# Fitting a nanobody to a GntR-type domain

The target is an HTH gntR-type domain-containing protein from Actinocatenispora, possibly just one domain of it: MSIDPDAPEYAWQQLAALIEDRIAGGKYTRRLPSESSFSQEFGLARNTVRRAMEDLRERGLVVTIPQRGTFVKRDN

The starting binder is a 115-residue nanobody: QVQLVESGGGLVQAGGSLRLSCAASGFTISNKWIYWYRQAPGKEREWVAAILTLTGRTEYADSVKGRFTISRDNAKNTVYLQMNSLKPEDTAVYYCYVLFRGRYWGQGTQVTVSA

Structure prediction before any mutation:
């Protein structure tokens, strides 16, 4: 799955789904790249990346520790 | 195989109600955004409502707020759209939609609201 700027979905929805897939596939096992790293990788505005991260936190897939970063939330 | 199947459409008089169902198979809905869209003849497909199935958080298009209610039953792997106070301009094919490792649309269910 990739980010498609011409798709009807918002970019944050696509990014959230992509990160979820990367977590499930084992690309991210503990610390995620920063919001700025995602912004740079995908050419997305910081607010777009932030919205995707909010979705992932709300769904319990990641946890953000202030001043430490965002981490994959372990099930057990 | 991811599949969405809508049902519950029909012909109803203005002011009436219908309840649509979206049965999912090939994945669990339990932690997903699930959407309803609609498409009237000659118009672009438009978003209607969304639900985050984990928490029950909902969002609605302005044109349907207060009249439509999206809900889910995670145990039945099903999402619903309760449509009240229906208007002729609600006439459309209604589609269920998920973005989960790809884009998946249901086949749609026709809703026709007569004056």
């Amino acid at each position: 799955m990739s980010i498609d700027p011409d798709a009807p979905e918002y970019a944050w929805q696509q990014l959230a789904a992509l990160i979820e897939d990367r977590i499930a596939g084992g690309k991210y096992t503990r610390r995620l790249p920063s919001e700025s790293s995602f912004s740079q990788e995908f050419g997305l505005a910081r607010n777009t990346v932030r919205r995707a991260m909010e979705d992932l936190r709300e769904r319990g897939l990641v946890v953000t520790i202030p001043q430490r970063g965002t981490f994959v939330k372990r099930d057990n | 195989q991811v599949q969405l199947v809508e049902s519950g459409g029909g012909l109803v008089q203005a002011g009436g109600s219908l309840r649509l169902s979206c049965a999912a198979s090939g994945f669990t809905i339990s932690n997903k955004w699930i959407y309803w869209y609609r498409q009237a003849p000659g118009k672009e497909r438009e978003w209607v409502a969304a639900i985050l199935t984990l928490t029950g958080r909902t969002e609605y298009a302005d044109s349907v707020k207060g009249r439509f209610t999206i809900s889910r039953d995670n145990a039945k792997n099903t999402v619903y759209l309760q449509m009240n106070s229906l208007k002729p301009e609600d006439t459309a094919v209604y589609y269920c939609y998920v973005l989960f490792r790809g884009r998946y649309w249901g086949q749609g269910t026709q809703v026709t609201v007569s004056a």

The site of interest combines the target's N-terminal loop, including P8, E9 and Y10, with helical stretches from W12 to D21 and from R51 to R59. Numbering runs sequentially along each chain rather than following an antibody scheme. All structures and binding changes here are computed predictions, not measurements.

Each variant is built on the current lead and compared with it. At first that is the starting nanobody, which has no reliable predicted placement on the target.

## Across the CDRs

The first variant combines L54I in the binder's CDR2 with L99Y in CDR3. Neither leucine has trustworthy contacts. The prediction is that this variant will lose affinity. It moves a branch at one position and adds an aromatic ring at the other, but its placement is too uncertain to show which matters.

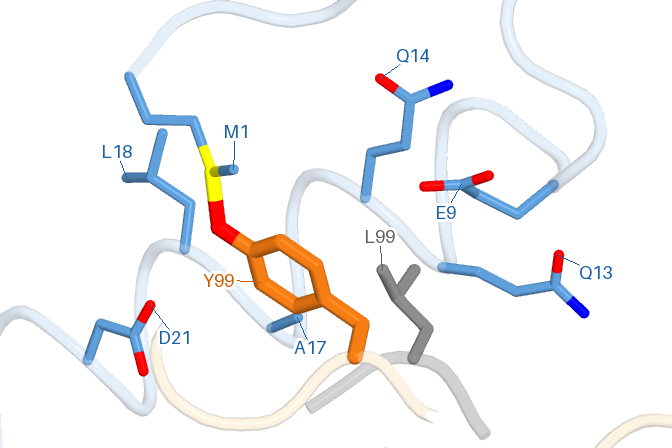
Binder replacement L99Y, with the old side chain in gray, the new one in orange, and target residues including E9, Q14 and A17 in blue. Each close-up shows one of several predicted models, with close polar atoms joined by dashes; only those that persist from model to model count as bonds in the text.

R57N and R101H replace arginines in CDR2 and CDR3, also without known partners. What the pair does to predicted binding is weaken it. No clear pose emerges, though giving up positive charge may be costly near so many acidic residues.

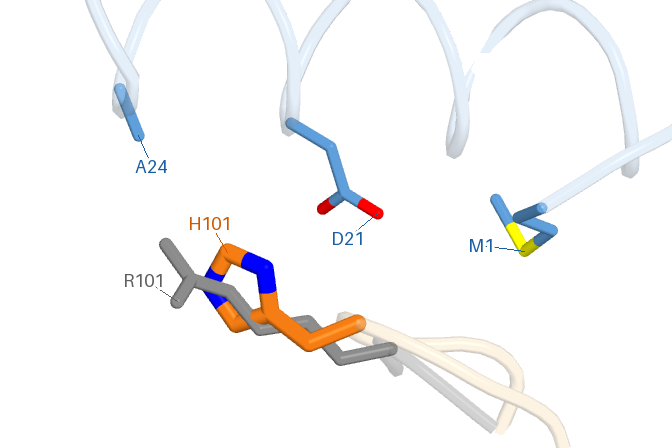
R101H with target residues M1, D21 and A24.

N31Q and W33E alter two CDR1 residues whose contacts are likewise undefined. The computed verdict is reduced binding. Trading a broad aromatic surface for a carboxylate could be responsible, but there is still no dependable interface to inspect.

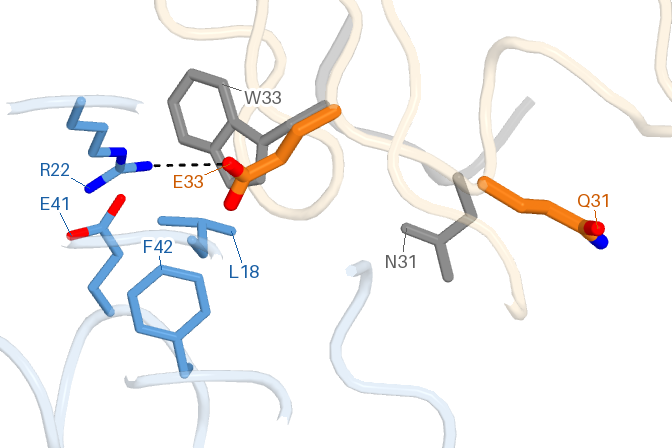
W33E and N31Q, with the old binder laid onto the new pose beside target residues L18, R22, E41 and F42.

K32Q and Y35N put neutral amides at two more CDR1 positions with no established contacts. Predicted binding is improved, and this variant becomes the current lead. The nanobody now has a credible pose, in which Q32 hydrogen-bonds to target E20 and N35 has no consistent partner. Glutamine can donate a hydrogen bond to a carboxylate, and removing the tyrosine may make room for docking, but neither replacement can take sole credit.

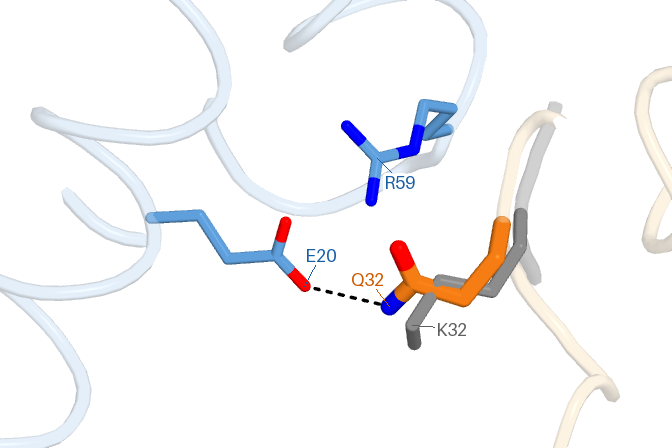
K32Q with target residues E20 and R59.

## Around target E9, E20 and R59

Y97K and R101K both sit in CDR3. Y97 lies against target E9 and hydrogen-bonds to it, while R101 only grazes target D21 and A24. In sum, the prediction is a setback. The pose becomes uncertain, suggesting that a lysine near an acid does not automatically make up for lost packing.

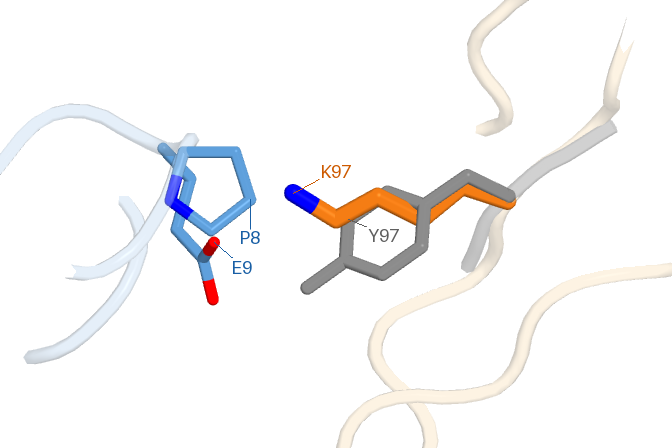
Y97K, laid onto the earlier design's pose, with target residues P8 and E9.

L52I changes a CDR2 leucine that rests against target E58 and R59. Placed in the current lead, it seems unfavorable to modelled binding, and the placement is no longer reliable. Leucine and isoleucine are the same size, so the likely issue is how their branching fits the aliphatic stems of those two target side chains.

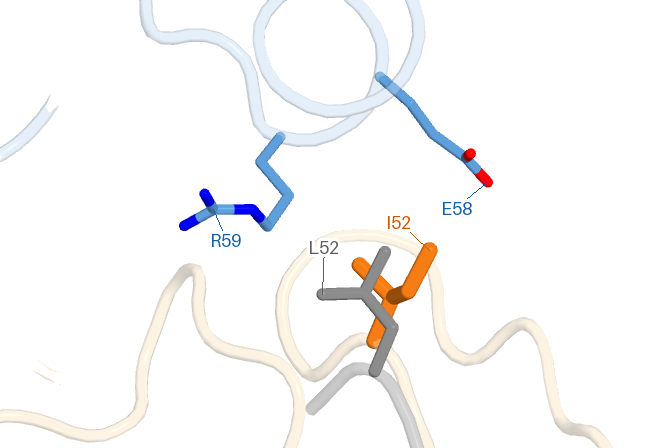
L52I with target residues E58 and R59.

Next come N31Q and L99I. Binder N31 nestles against target R59, with hydrogen bonds involving both backbones and the arginine side chain. L99 contacts target M1, E9, Q14 and A17. This variant is expected to lose a great deal of affinity, and it has no convincing pose. A longer amide could misalign the hydrogen bonds, or the shifted branch could spoil the packing.

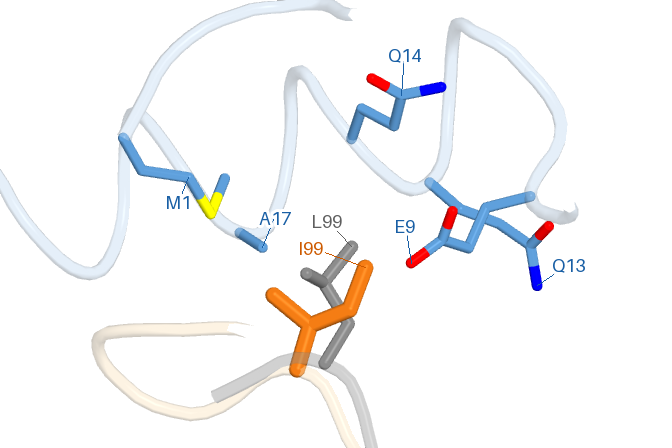
L99I with target residues M1, E9, Q13, Q14 and A17.

Q32H and R57H introduce two histidines. Q32 hydrogen-bonds to target E20, while R57 forms a salt bridge with target E58 but also sits near the target's positive R51. The pair's effect is to weaken predicted binding, leaving the docking unclear. Histidine is shorter than arginine and mostly neutral, so it may sacrifice more attraction than it relieves repulsion.

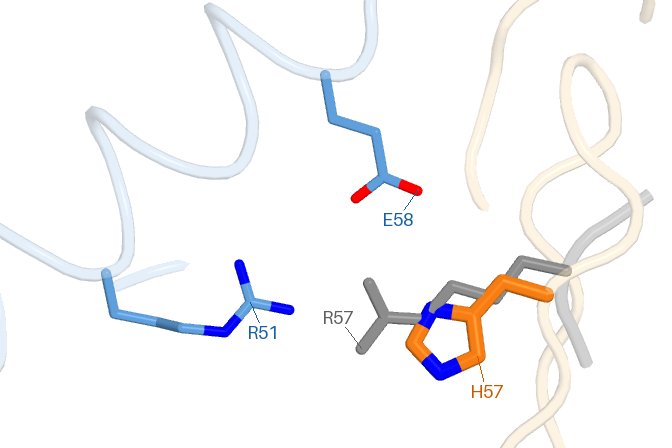
R57H with target residues R51 and E58.

## CDR2 and the E58–R59 patch

L52I returns, now with L54Y. Both binder leucines touch target R59, and L52 also touches E58. The modelled verdict is reduced binding.

This time the pose holds. I52 keeps both partners, and Y54 lies against target R59 and G60 while hydrogen-bonding to K73. Binder N31 and F100 gain packing with target L61 and E20, respectively. However, N31 loses a hydrogen bond and its packing with R59, and binder Y37 loses its packing with target P8. Those losses may outweigh the gains.

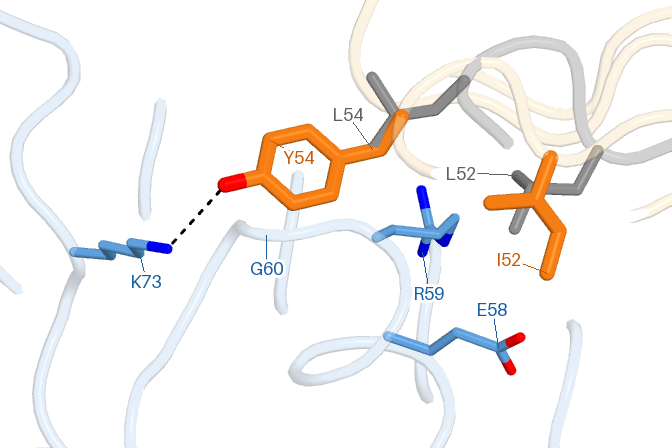
L54Y and L52I with target residues E58, R59, G60 and K73.

L54V and T55N change neighbors in CDR2, where L54 leans on target R59 and T55 just brushes E58. Computed binding is improved, and both replacements enter the current lead. V54 still touches R59, while N55 forms a hydrogen bond to E58. The amide plausibly reaches the carboxylate better than threonine does, although the smaller valine may contribute too.

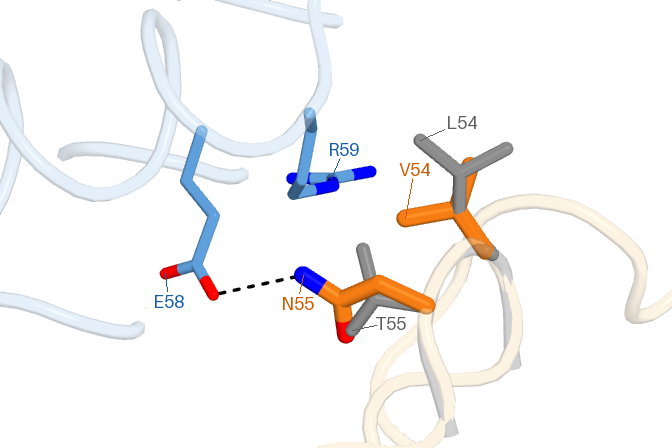
L54V and T55N with target residues E58 and R59.

L52R puts a positive charge in place of the leucine lying across target E58 and R59. The predicted result is a large setback, with no dependable pose. Although E58 is acidic, the leucine probably uses this patch as a nonpolar surface. Arginine would be costly to bury there and could repel R59.

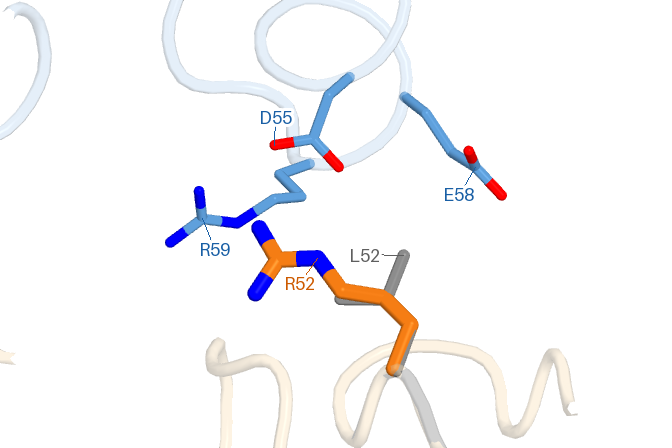
L52R, laid onto the earlier design's pose, with target residues D55, E58 and R59.

N31K and N55Y replace the asparagines that hydrogen-bond to target R59 and E58, respectively. Together they appear strongly unfavorable to predicted binding. New contacts cannot be assigned, but a likely explanation is that both amides are lost while a positive lysine arrives beside R59.

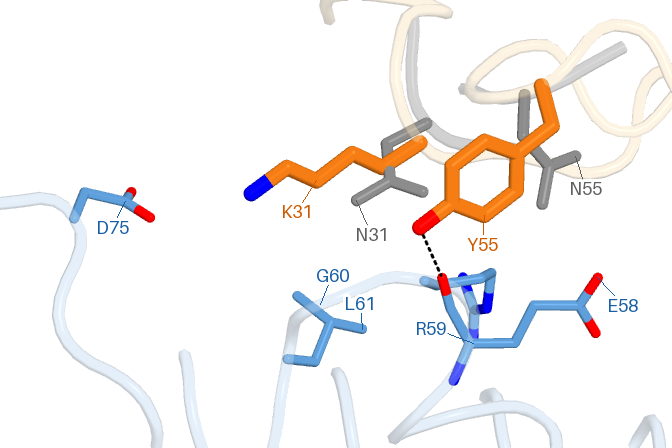
N31K and N55Y with target residues E58, R59, G60, L61 and D75.

## The E9 and R59 sides of the interface

R101I and R103Y replace two CDR3 arginines. In the current lead, R101 forms a salt bridge with target D21, and R103 forms one with target E9 while hydrogen-bonding to Q14. The variant is predicted to lose affinity sharply, and its placement becomes doubtful. Neither new side chain can form a salt bridge, which probably matters on this acidic surface, though the two costs cannot be separated.

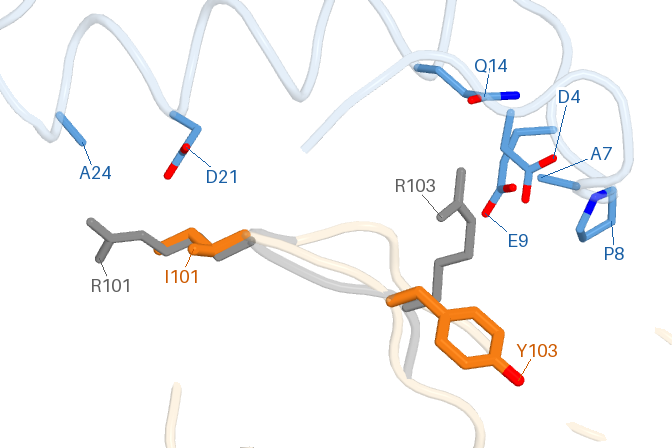
R103Y and R101I with target residues including E9, Q14 and D21.

V54W exchanges the valine touching target R59 for tryptophan. What it does to modelled binding is weaken it greatly, with no settled pose remaining. The indole may be too large or the wrong shape. Tyrosine found room here in an earlier variant, so the position does not simply exclude rings.

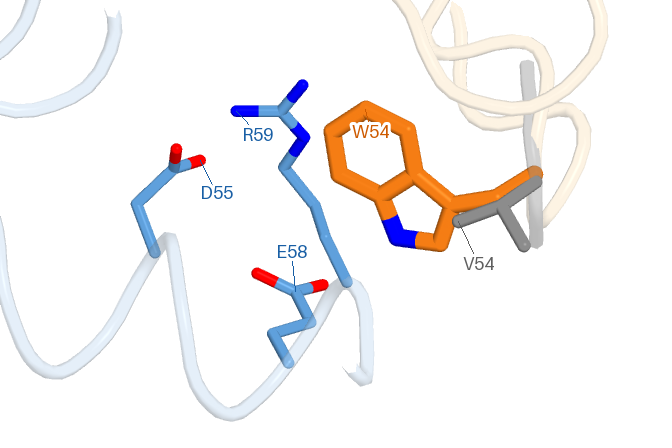
V54W with target residues D55, E58 and R59.

N31Q and L52H change the asparagine bonded to target R59 and the leucine resting on E58 and R59. The computed verdict is much reduced binding. No trustworthy contacts remain to explain it, but lengthening the amide and adding a polar ring could disturb the fit around R59 from two directions.

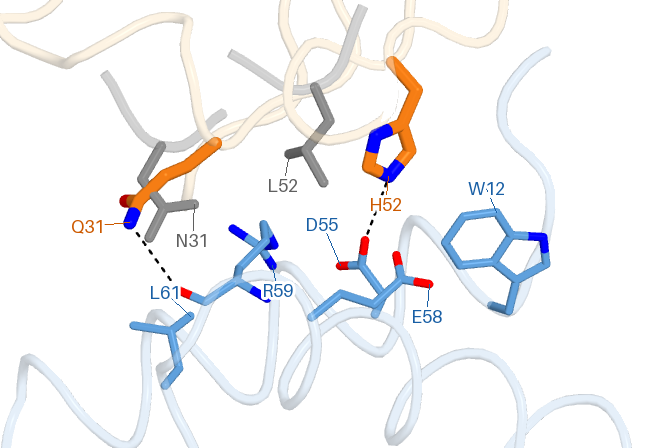
N31Q and L52H with target residues W12, D55, E58, R59 and L61.

Y97L replaces the CDR3 tyrosine that both touches and hydrogen-bonds to target E9. Predicted binding is greatly improved, and this variant becomes the current lead. L97 keeps the packing against E9 without the hydrogen bond.

Elsewhere, binder W33 now meets target W12, binder W47 meets target Y10, and binder N35 hydrogen-bonds to target Q13. In exchange, N31 loses a hydrogen bond to target R59, L99 its packing with target A17, and R101 its salt bridge with target D21. The smaller leucine may let the nanobody settle into a better overall fit.

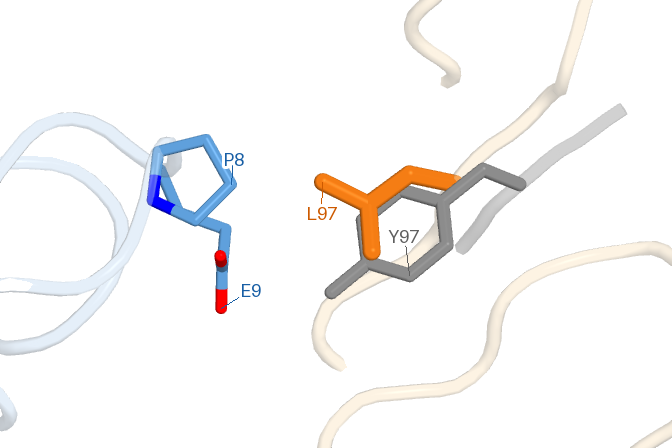
Y97L with target residues P8 and E9.

## The whole interface

The best design overall carries K32Q, Y35N, L54V, T55N and Y97L: QVQLVESGGGLVQAGGSLRLSCAASGFTISNQWINWYRQAPGKEREWVAAILTVNGRTEYADSVKGRFTISRDNAKNTVYLQMNSLKPEDTAVYYCLVLFRGRYWGQGTQVTVSA

It has a well-defined modelled interface and is predicted to bind far better than the starting nanobody.

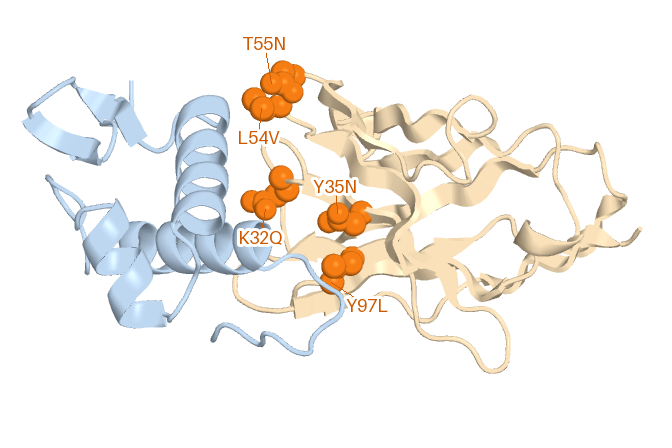
The final complex, with the target in pale blue, the binder in pale orange and the side chains that differ from the start as orange spheres.

Around target E58 and R59, the predictions favor compact amides at binder positions 31 and 55, leucine at 52, and arginine at 57 for the salt bridge. Valine is a suitable choice at 54, though it is not among the final contacts. Target E20 is served by a hydrogen bond from binder Q32 and packing from F100.

Toward the target's N terminus, they favor leucines at binder positions 97 and 99 against target E9, and an arginine at 103 that reaches E9, Q14 and the S2 backbone. A small amide at 35 suits target Q13. Binder aromatics complete the surface: W33 meets target W12 and D55, Y37 meets P8, W47 meets Y10, and W105 meets P8 and E9. The last three are framework positions that no variant tests.

The predictions argue against isoleucine or arginine at 52 and tryptophan at 54, and they prefer leucine to tyrosine at 97. Paired replacements also suggest avoiding longer side chains at 31 and the removal of arginines that face target acids. Overall, they favor close-fitting aliphatic side chains and well-placed amides over extra bulk or added charge.